The target was a DUF3504 domain-containing protein from Lophotrochozoa.

Target sequence: LWESRYLGSHSPYSLIDTLVYLNTKNFLLTTVDAHLGLSFSNVMKQWKKNAVSTDGKPARTVYLKYNPITVEKKSKIDPNLPYEQLENIENPLRCPVKLYEFYLSKCPESIKHRNDLFYLLPEPSCVPESPVWFSTTSIDPNDLAIMINRVKIVREVQESLMMLNS

Starting minibinder sequence: SIDAKAQRIKDRLKKKLREQAEIAQSPELSEESNRKFLNALEPLLEEMIAVYEEDMKNGGKSKFARRLLRKAKIIYQTFKKLIN

The two are predicted to dock like this:
Amino acid sequence: LWESRYLGSHSPYSLIDTLVYLNTKNFLLTTVDAHLGLSFSNVMKQWKKNAVSTDGKPARTVYLKYNPITVEKKSKIDPNLPYEQLENIENPLRCPVKLYEFYLSKCPESIKHRNDLFYLLPEPSCVPESPVWFSTTSIDPNDLAIMINRVKIVREVQESLMMLNS
Amino acid sequence: SIDAKAQRIKDRLKKKLREQAEIAQSPELSEESNRKFLNALEPLLEEMIAVYEEDMKNGGKSKFARRLLRKAKIIYQTFKKLIN
Repeated sequence: LWESRYLGSHSPYSLIDTLVYLNTKNFLLTTVDAHLGLSFSNVMKQWKKNAVSTDGKPARTVYLKYNPITVEKKSKIDPNLPYEQLENIENPLRCPVKLYEFYLSKCPESIKHRNDLFYLLPEPSCVPESPVWFSTTSIDPNDLAIMINRVKIVREVQESLMMLNS
Repeated sequence: SIDAKAQRIKDRLKKKLREQAEIAQSPELSEESNRKFLNALEPLLEEMIAVYEEDMKNGGKSKFARRLLRKAKIIYQTFKKLIN
């Protein structure tokens, strides 16, 4: 997973893999059609007040919110799920909020308000120092399906091993 | 013993699961590698069924064998749906 450097912000491809992993895990999106419902306009950083401040943490929790109400009805989206990804203060390199903000920082400014794009195709000629890593075109849905399937296999193996060890 | 046989099957099942996790984090992941994994799980499930049946002939005293068979069935069916 993270230890094998399959996930992380070190390349455009690893960053896309990381977003797919986090959105599958935390937004509970398990199909290509569900992931294609994501857009720059329906995913946003938010915060909410904590009822009780504990352990020196601020009174607010920062999270990513996915608002599926604007998604086409052909996507099978459960409206009762929270669709939230909490910040990871303890490990910022794996924080969904920071990784999403980094992704945005490497996307072309012209597409950040679109309601029909989210996972962008990496530019083939970019280098790590490039200010923009991604094109204005979506990744191939077949490639997205492979990424989603990989995440599901790895997570299911981990769950199966936990079940065997219990 | 029944528990010893079941434990050996459990260890082999865990090994196959770990191997698949390594493949899934590599370029080797494919429909073929997934099919090979599923095909490797099937004989382990069959062996576990045989151990469970042996235990039932001896009065069904192994709670471990019953629980492991249930887990093995869940694992196989879950991956069968996921891969297919």

Every structure and outcome here reflects a computational model's view of the interface, and none was measured in a lab.

## Candidate 1: R18A

The binder's R18, on helix 1, rested against the target's L161. With R18A, the binder was predicted to hold the target about as well as before, so the starting design remained the incumbent, the best so far.

Alanine made no lasting contact with the target, while elsewhere the binder's N34 gained a hydrogen bond to target N149. The arginine's contact seemed dispensable.

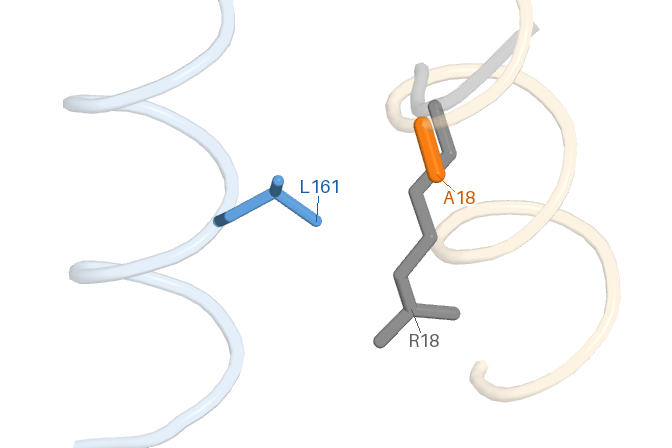
R18A beside target L161, with the old side chain in gray, the new one in orange and the target residue in blue. Here and below, any dashes link polar atoms that lie close in one sampled model; the text goes by what most predictions agree on, which may be fewer bonds.

## Candidate 2: L68R

L68, on the binder's helix 3, only grazed target L164. The L68R substitution sharply reduced predicted affinity and was dropped.

The model could no longer place the binder with confidence, leaving no new contacts to interpret. Losing so slight a contact hardly explained the result. Perhaps the leucine helped hold the binder's helices together, a job poorly suited to a charged side chain.

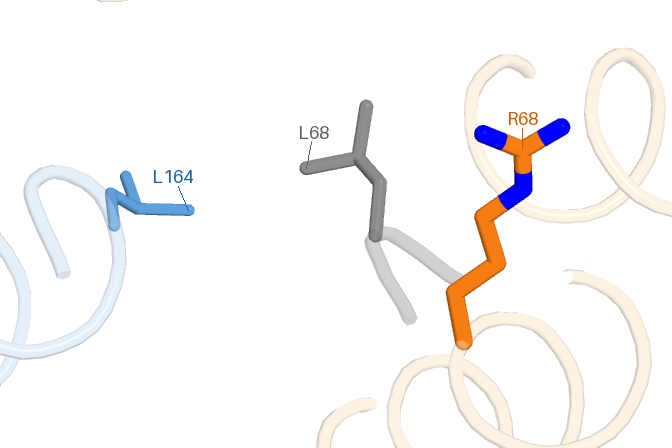
L68R laid onto the earlier design's pose, with target L164.

## Candidate 3: A21L

A21L enlarged a helix 1 residue whose lone methyl group touched target V157. The predicted interface was better than the incumbent's, and this candidate took its place.

Leucine reached target V154 as well as V157. The binder's Q20 and F79 also picked up target I153, and its N34 formed a hydrogen bond to target N149. The larger side chain probably covered hydrophobic surface on the two valines that alanine had left open.

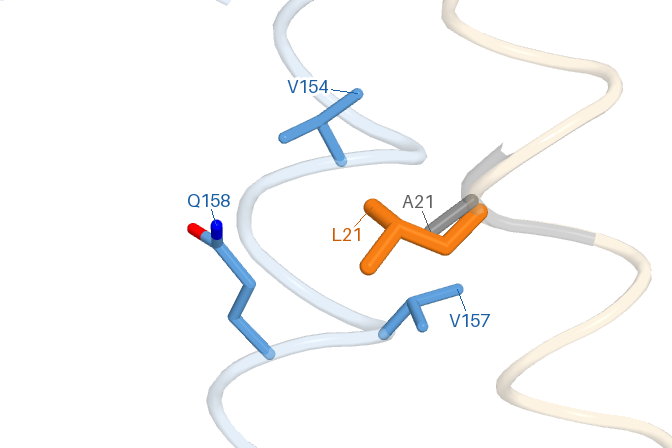
A21L with target V154, V157 and Q158.

## Candidate 4: L82Y

Near the end of helix 3, the binder's L82 lay against target K152, I153 and E156. With L82Y, the binder was expected to bind less avidly than the incumbent, so leucine stayed.

Tyrosine kept only the contact with K152. Its long, rigid ring may have been unable to settle where leucine fitted, giving up the hydrophobic contact with I153.

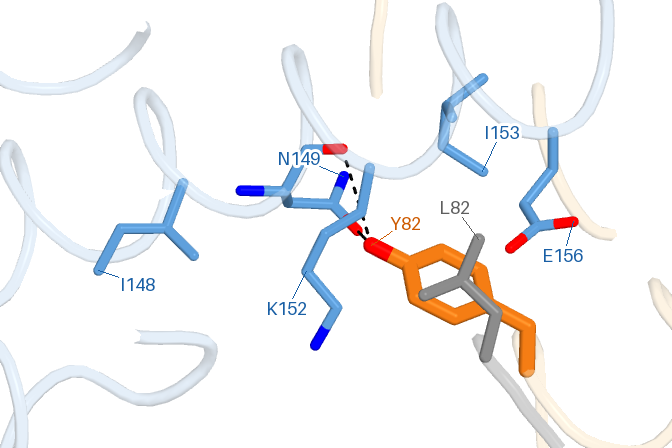
L82Y among target I148, N149, K152, I153 and E156.

## Candidate 5: R18I

R18I put a branched hydrophobic residue in place of the binder arginine that leaned on target L161. The substitution was roughly neutral for predicted affinity and was not kept.

Isoleucine still touched L161. Since neither removing this contact with alanine nor making it with isoleucine mattered much, position 18 probably contributed little.

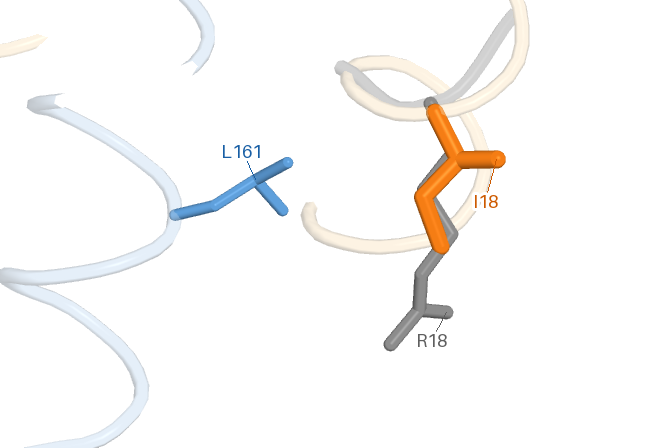
R18I next to target L161.

## Candidate 6: L82V

L82V shortened the binder leucine that met target K152, I153 and E156. The modelled interface came out about level with that of the incumbent, which stayed.

Valine held on to K152 and I153, lost E156 and made a backbone hydrogen bond to target N149. The binder's neighboring I83 also gained a contact with I153. A compact aliphatic residue apparently sufficed here, with the new contacts perhaps offsetting the lost one.

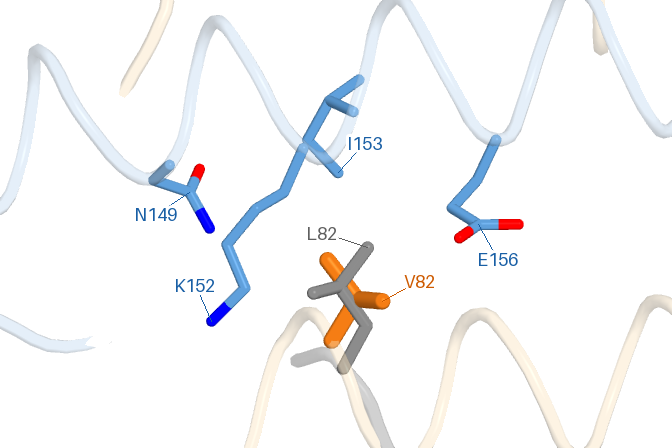
L82V with target N149, K152, I153 and E156.

## Candidate 7: K10E

On helix 1, the binder's K10 lay against target L164 and hydrogen-bonded to its backbone. With the charge reversed by K10E, the binder was predicted to bind much as before, and the incumbent stood.

Glutamate lost the hydrogen bond and only brushed L164. The bond may have been worth little because water can readily satisfy polar groups at the edge of an interface.

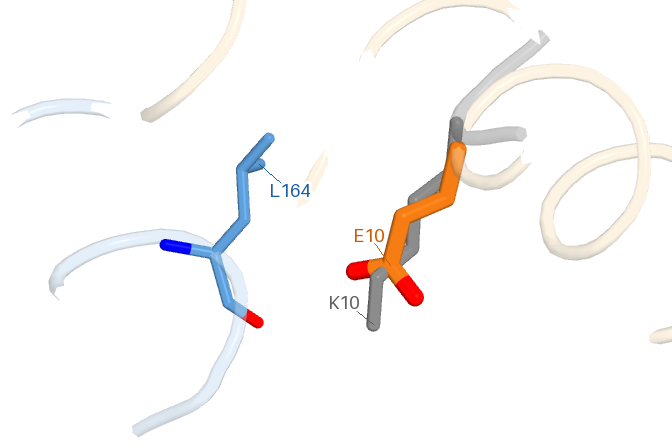
K10E beside target L164.

## Candidate 8: I83V

I83V trimmed a carbon from a helix 3 residue that had only a glancing contact with target I153. The substitution left computed affinity essentially unchanged and was not carried forward.

Valine had no consistent contact with the target, and the binder's Q20 also slipped off I153. Both contacts appeared to be marginal.

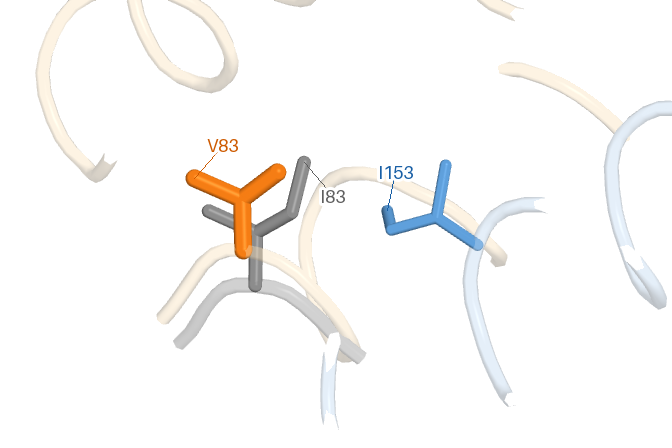
I83V beside target I153.

## Candidate 9: L29Y

L29Y changed a residue in the loop after the binder's first helix, where leucine sat against target R150. The predicted interface improved on the incumbent's, making the design with both A21L and L29Y the new incumbent.

Tyrosine also lay against R150, and the surrounding contacts shifted. Binder L21 reached target Q158, binder Q25 reached target Y6, and binder N34 traded its hydrogen bond to target N149 for contact with target I153. The binder's Q20 and A24 both let go of I153.

An aromatic ring can interact favorably with arginine's flat, positively charged end, which could explain the gain. The rearrangement around it may also have contributed.

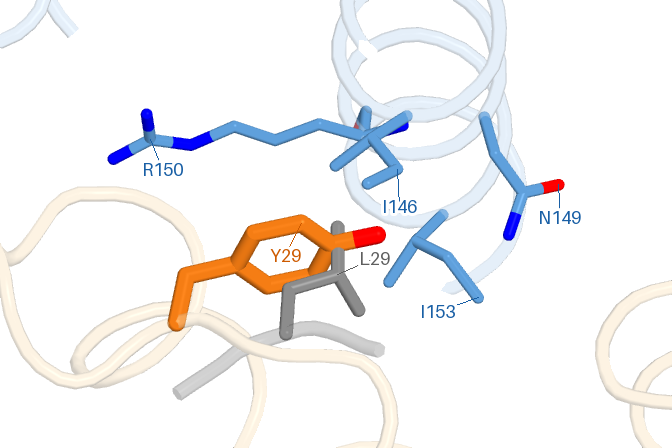
L29Y with target I146, N149, R150 and I153.

## Candidate 10: L21F

The binder's L21 now touched target V154, V157 and Q158. With L21F, the binder was expected to bind about as avidly as the incumbent, so leucine was retained.

Phenylalanine met the same residues, while binder N34 lost its contact with target I153. The site seemed to have room for a ring, but leucine probably already covered the useful surface.

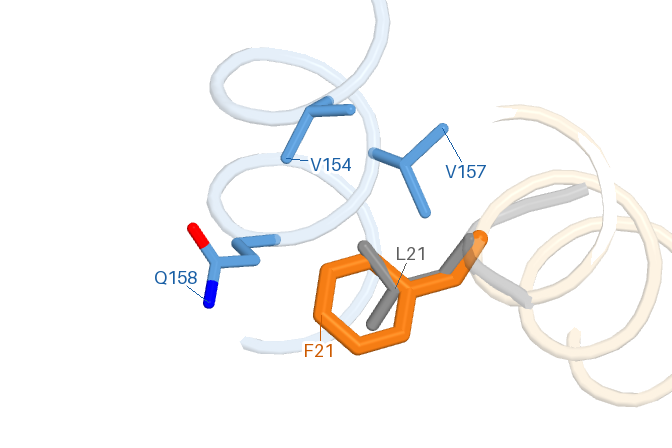
L21F against target V154, V157 and Q158.

## Candidate 11: K14R

K14, on the binder's helix 1, ran along target L161 and L164 and hydrogen-bonded to target N165. The K14R substitution made little difference to predicted affinity and was set aside.

Arginine preserved the bond to N165 but lost contact with both leucines. Either that packing was minor or the arginine's polar interaction made up for it.

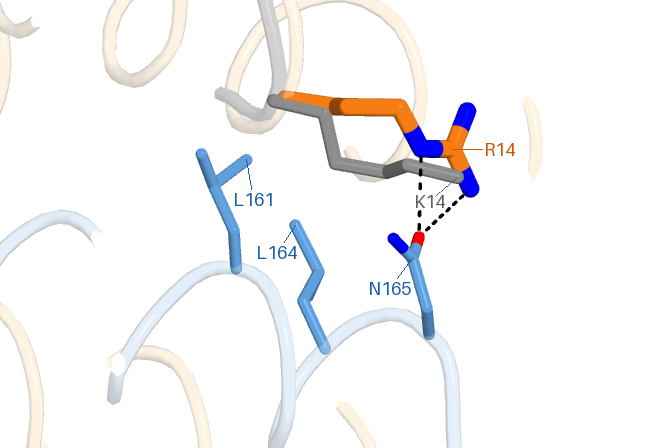
K14R with target L161, L164 and N165.

## Candidate 12: I75F

I75F introduced a ring on helix 3, where the binder's isoleucine nestled against target S160, M163 and L164. The computed interface was about as good as that of the incumbent, which kept its place.

Phenylalanine touched S160 and L164 but not M163. The binder's L13 and K71 also came away from L164, and its I74 from M163. The bulkier residue may have supplied packing of its own while nudging its neighbors off the target, for no net gain.

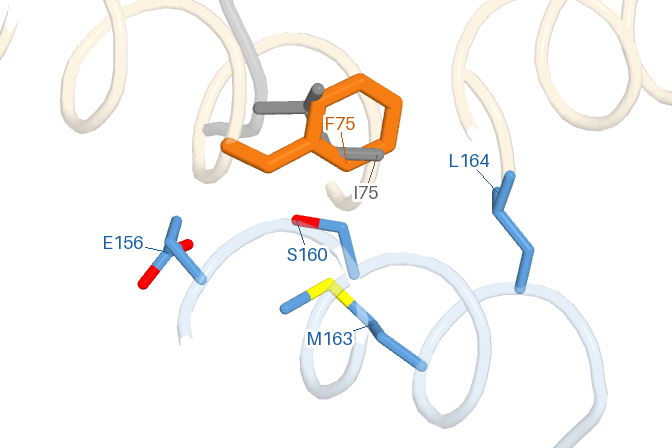
I75F among target E156, S160, M163 and L164.

## Candidate 13: L21A

L21A restored the binder's original alanine, this time alongside Y29, removing the leucine that spanned target V154, V157 and Q158. With this reversal, the binder was predicted to bind less avidly, and L21 stayed.

Alanine scarcely reached V157, and binder Q25 lost its hydrogen bond to target S4. A large hydrophobic residue at position 21 thus appeared to matter even with the tyrosine in place.

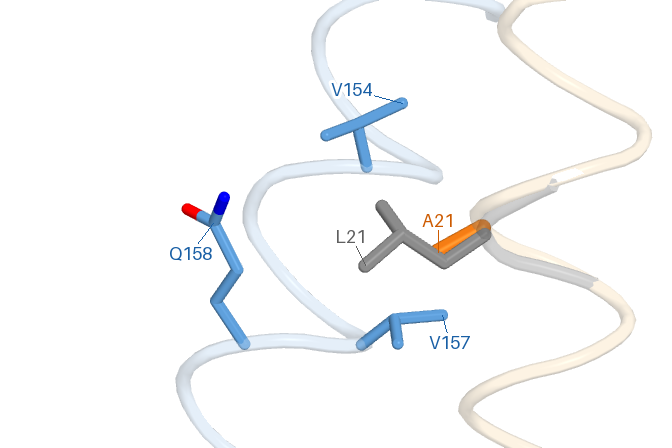
L21A with target V154, V157 and Q158.

## Candidate 14: S26P

The binder's S26, in the loop after helix 1, made a backbone hydrogen bond to target R150. The S26P substitution caused a large drop in predicted affinity and was discarded.

No reliable bound arrangement emerged, so the cause was uncertain. Proline restricts backbone geometry and lacks an amide hydrogen, and it may have distorted the stretch through which binder residues 24, 26 and 29 all engaged R150.

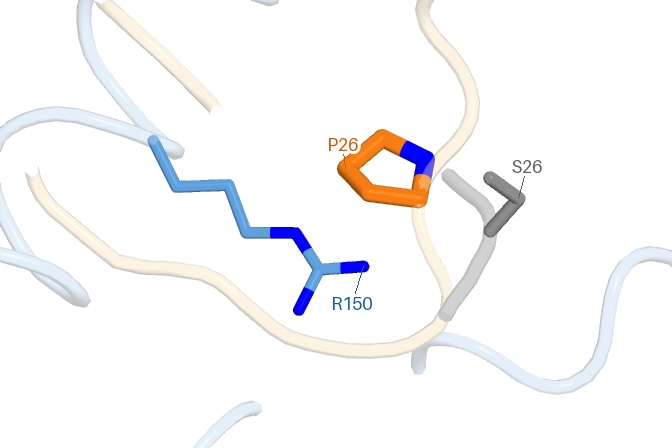
S26P laid onto the earlier design's pose, with target R150.

## Candidate 15: K71Y

K71Y replaced a helix 3 lysine that touched target M163 and L164 and hydrogen-bonded to the backbone of M163. The predicted interface roughly matched the incumbent's, and the substitution was not adopted.

Tyrosine kept contact with both residues without the hydrogen bond. As at binder position 10, a lysine's bond to the target backbone seemed optional, although here the ring may have compensated.

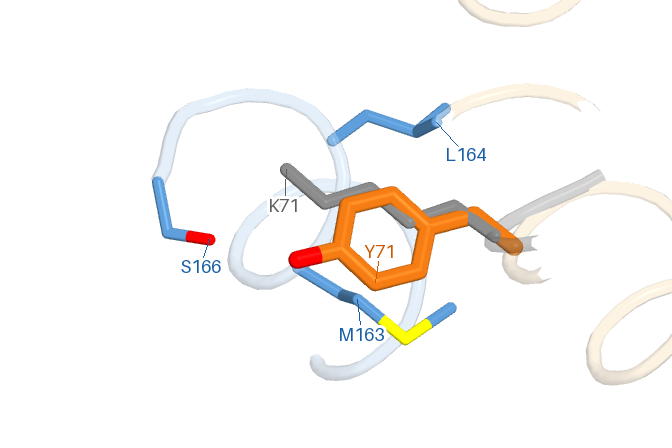
K71Y with target M163, L164 and S166.

## Candidate 16: L82P

L82P put proline into helix 3, in place of the binder leucine that contacted target K152, I153 and E156. With this substitution, the binder was expected to hold the target less tightly, so the incumbent remained.

Proline made no stable contact with the target, though binder Q20 regained I153. The loss of leucine's packing was a likely cause, possibly compounded by proline disturbing the end of the helix.

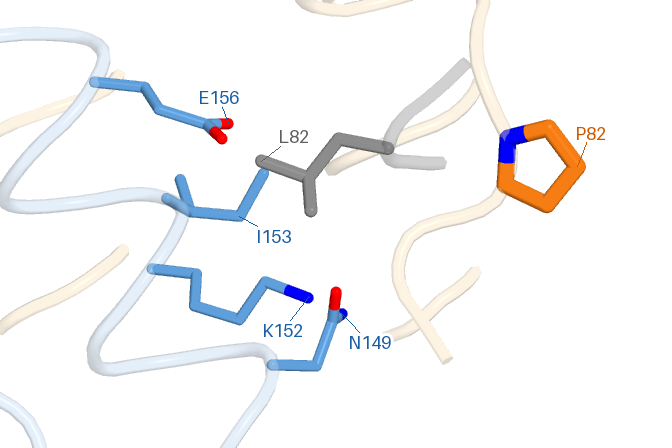
L82P with target N149, K152, I153 and E156.

## The final design

The best design overall was candidate 9, which carried A21L and L29Y. Its predicted binding was far better than the starting design's, and its interface was modelled with confidence.

Final sequence: SIDAKAQRIKDRLKKKLREQLEIAQSPEYSEESNRKFLNALEPLLEEMIAVYEEDMKNGGKSKFARRLLRKAKIIYQTFKKLIN

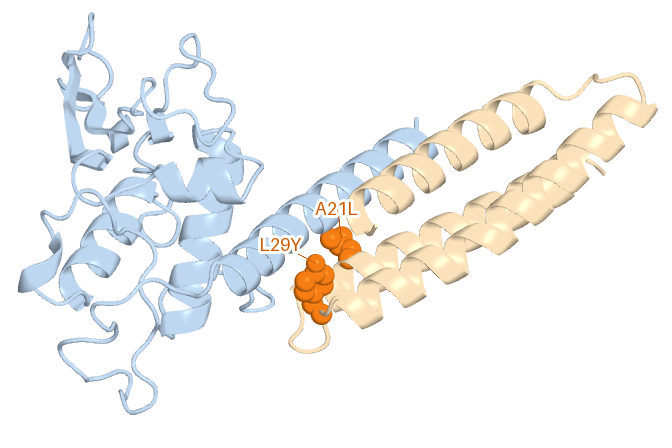
The whole final complex, with the target in pale blue, the binder in pale orange and the substituted side chains L21 and Y29 as orange spheres.

## What this target wants from a binder

The predictions favored a binder that laid helices 1 and 3 along the target's helical stretch from N149 to N165. Much of the contact was hydrophobic, with binder L13, L17, L21, I74, I75, F79 and L82 covering target I153, V154, V157, L161, M163 and L164. Of those binder positions, only 21, 75 and 82 were varied.

The clearest preference was for a large hydrophobic side chain at binder position 21, against target V154 and V157, where leucine and phenylalanine did about equally well. At position 29, tyrosine was favored over leucine beside target R150. Position 82 suited a compact aliphatic residue, leucine or valine, able to touch both K152 and I153 on the target. Binder positions 10, 14, 18, 71, 75 and 83 tolerated the substitutions tried without benefiting from them.

The predictions argued against alanine at binder position 21 and against tyrosine or proline at 82. They argued most strongly against proline at 26, in the loop that met target R150, and arginine at 68, where a leucine that hardly reached the target may have supported the binder's own fold.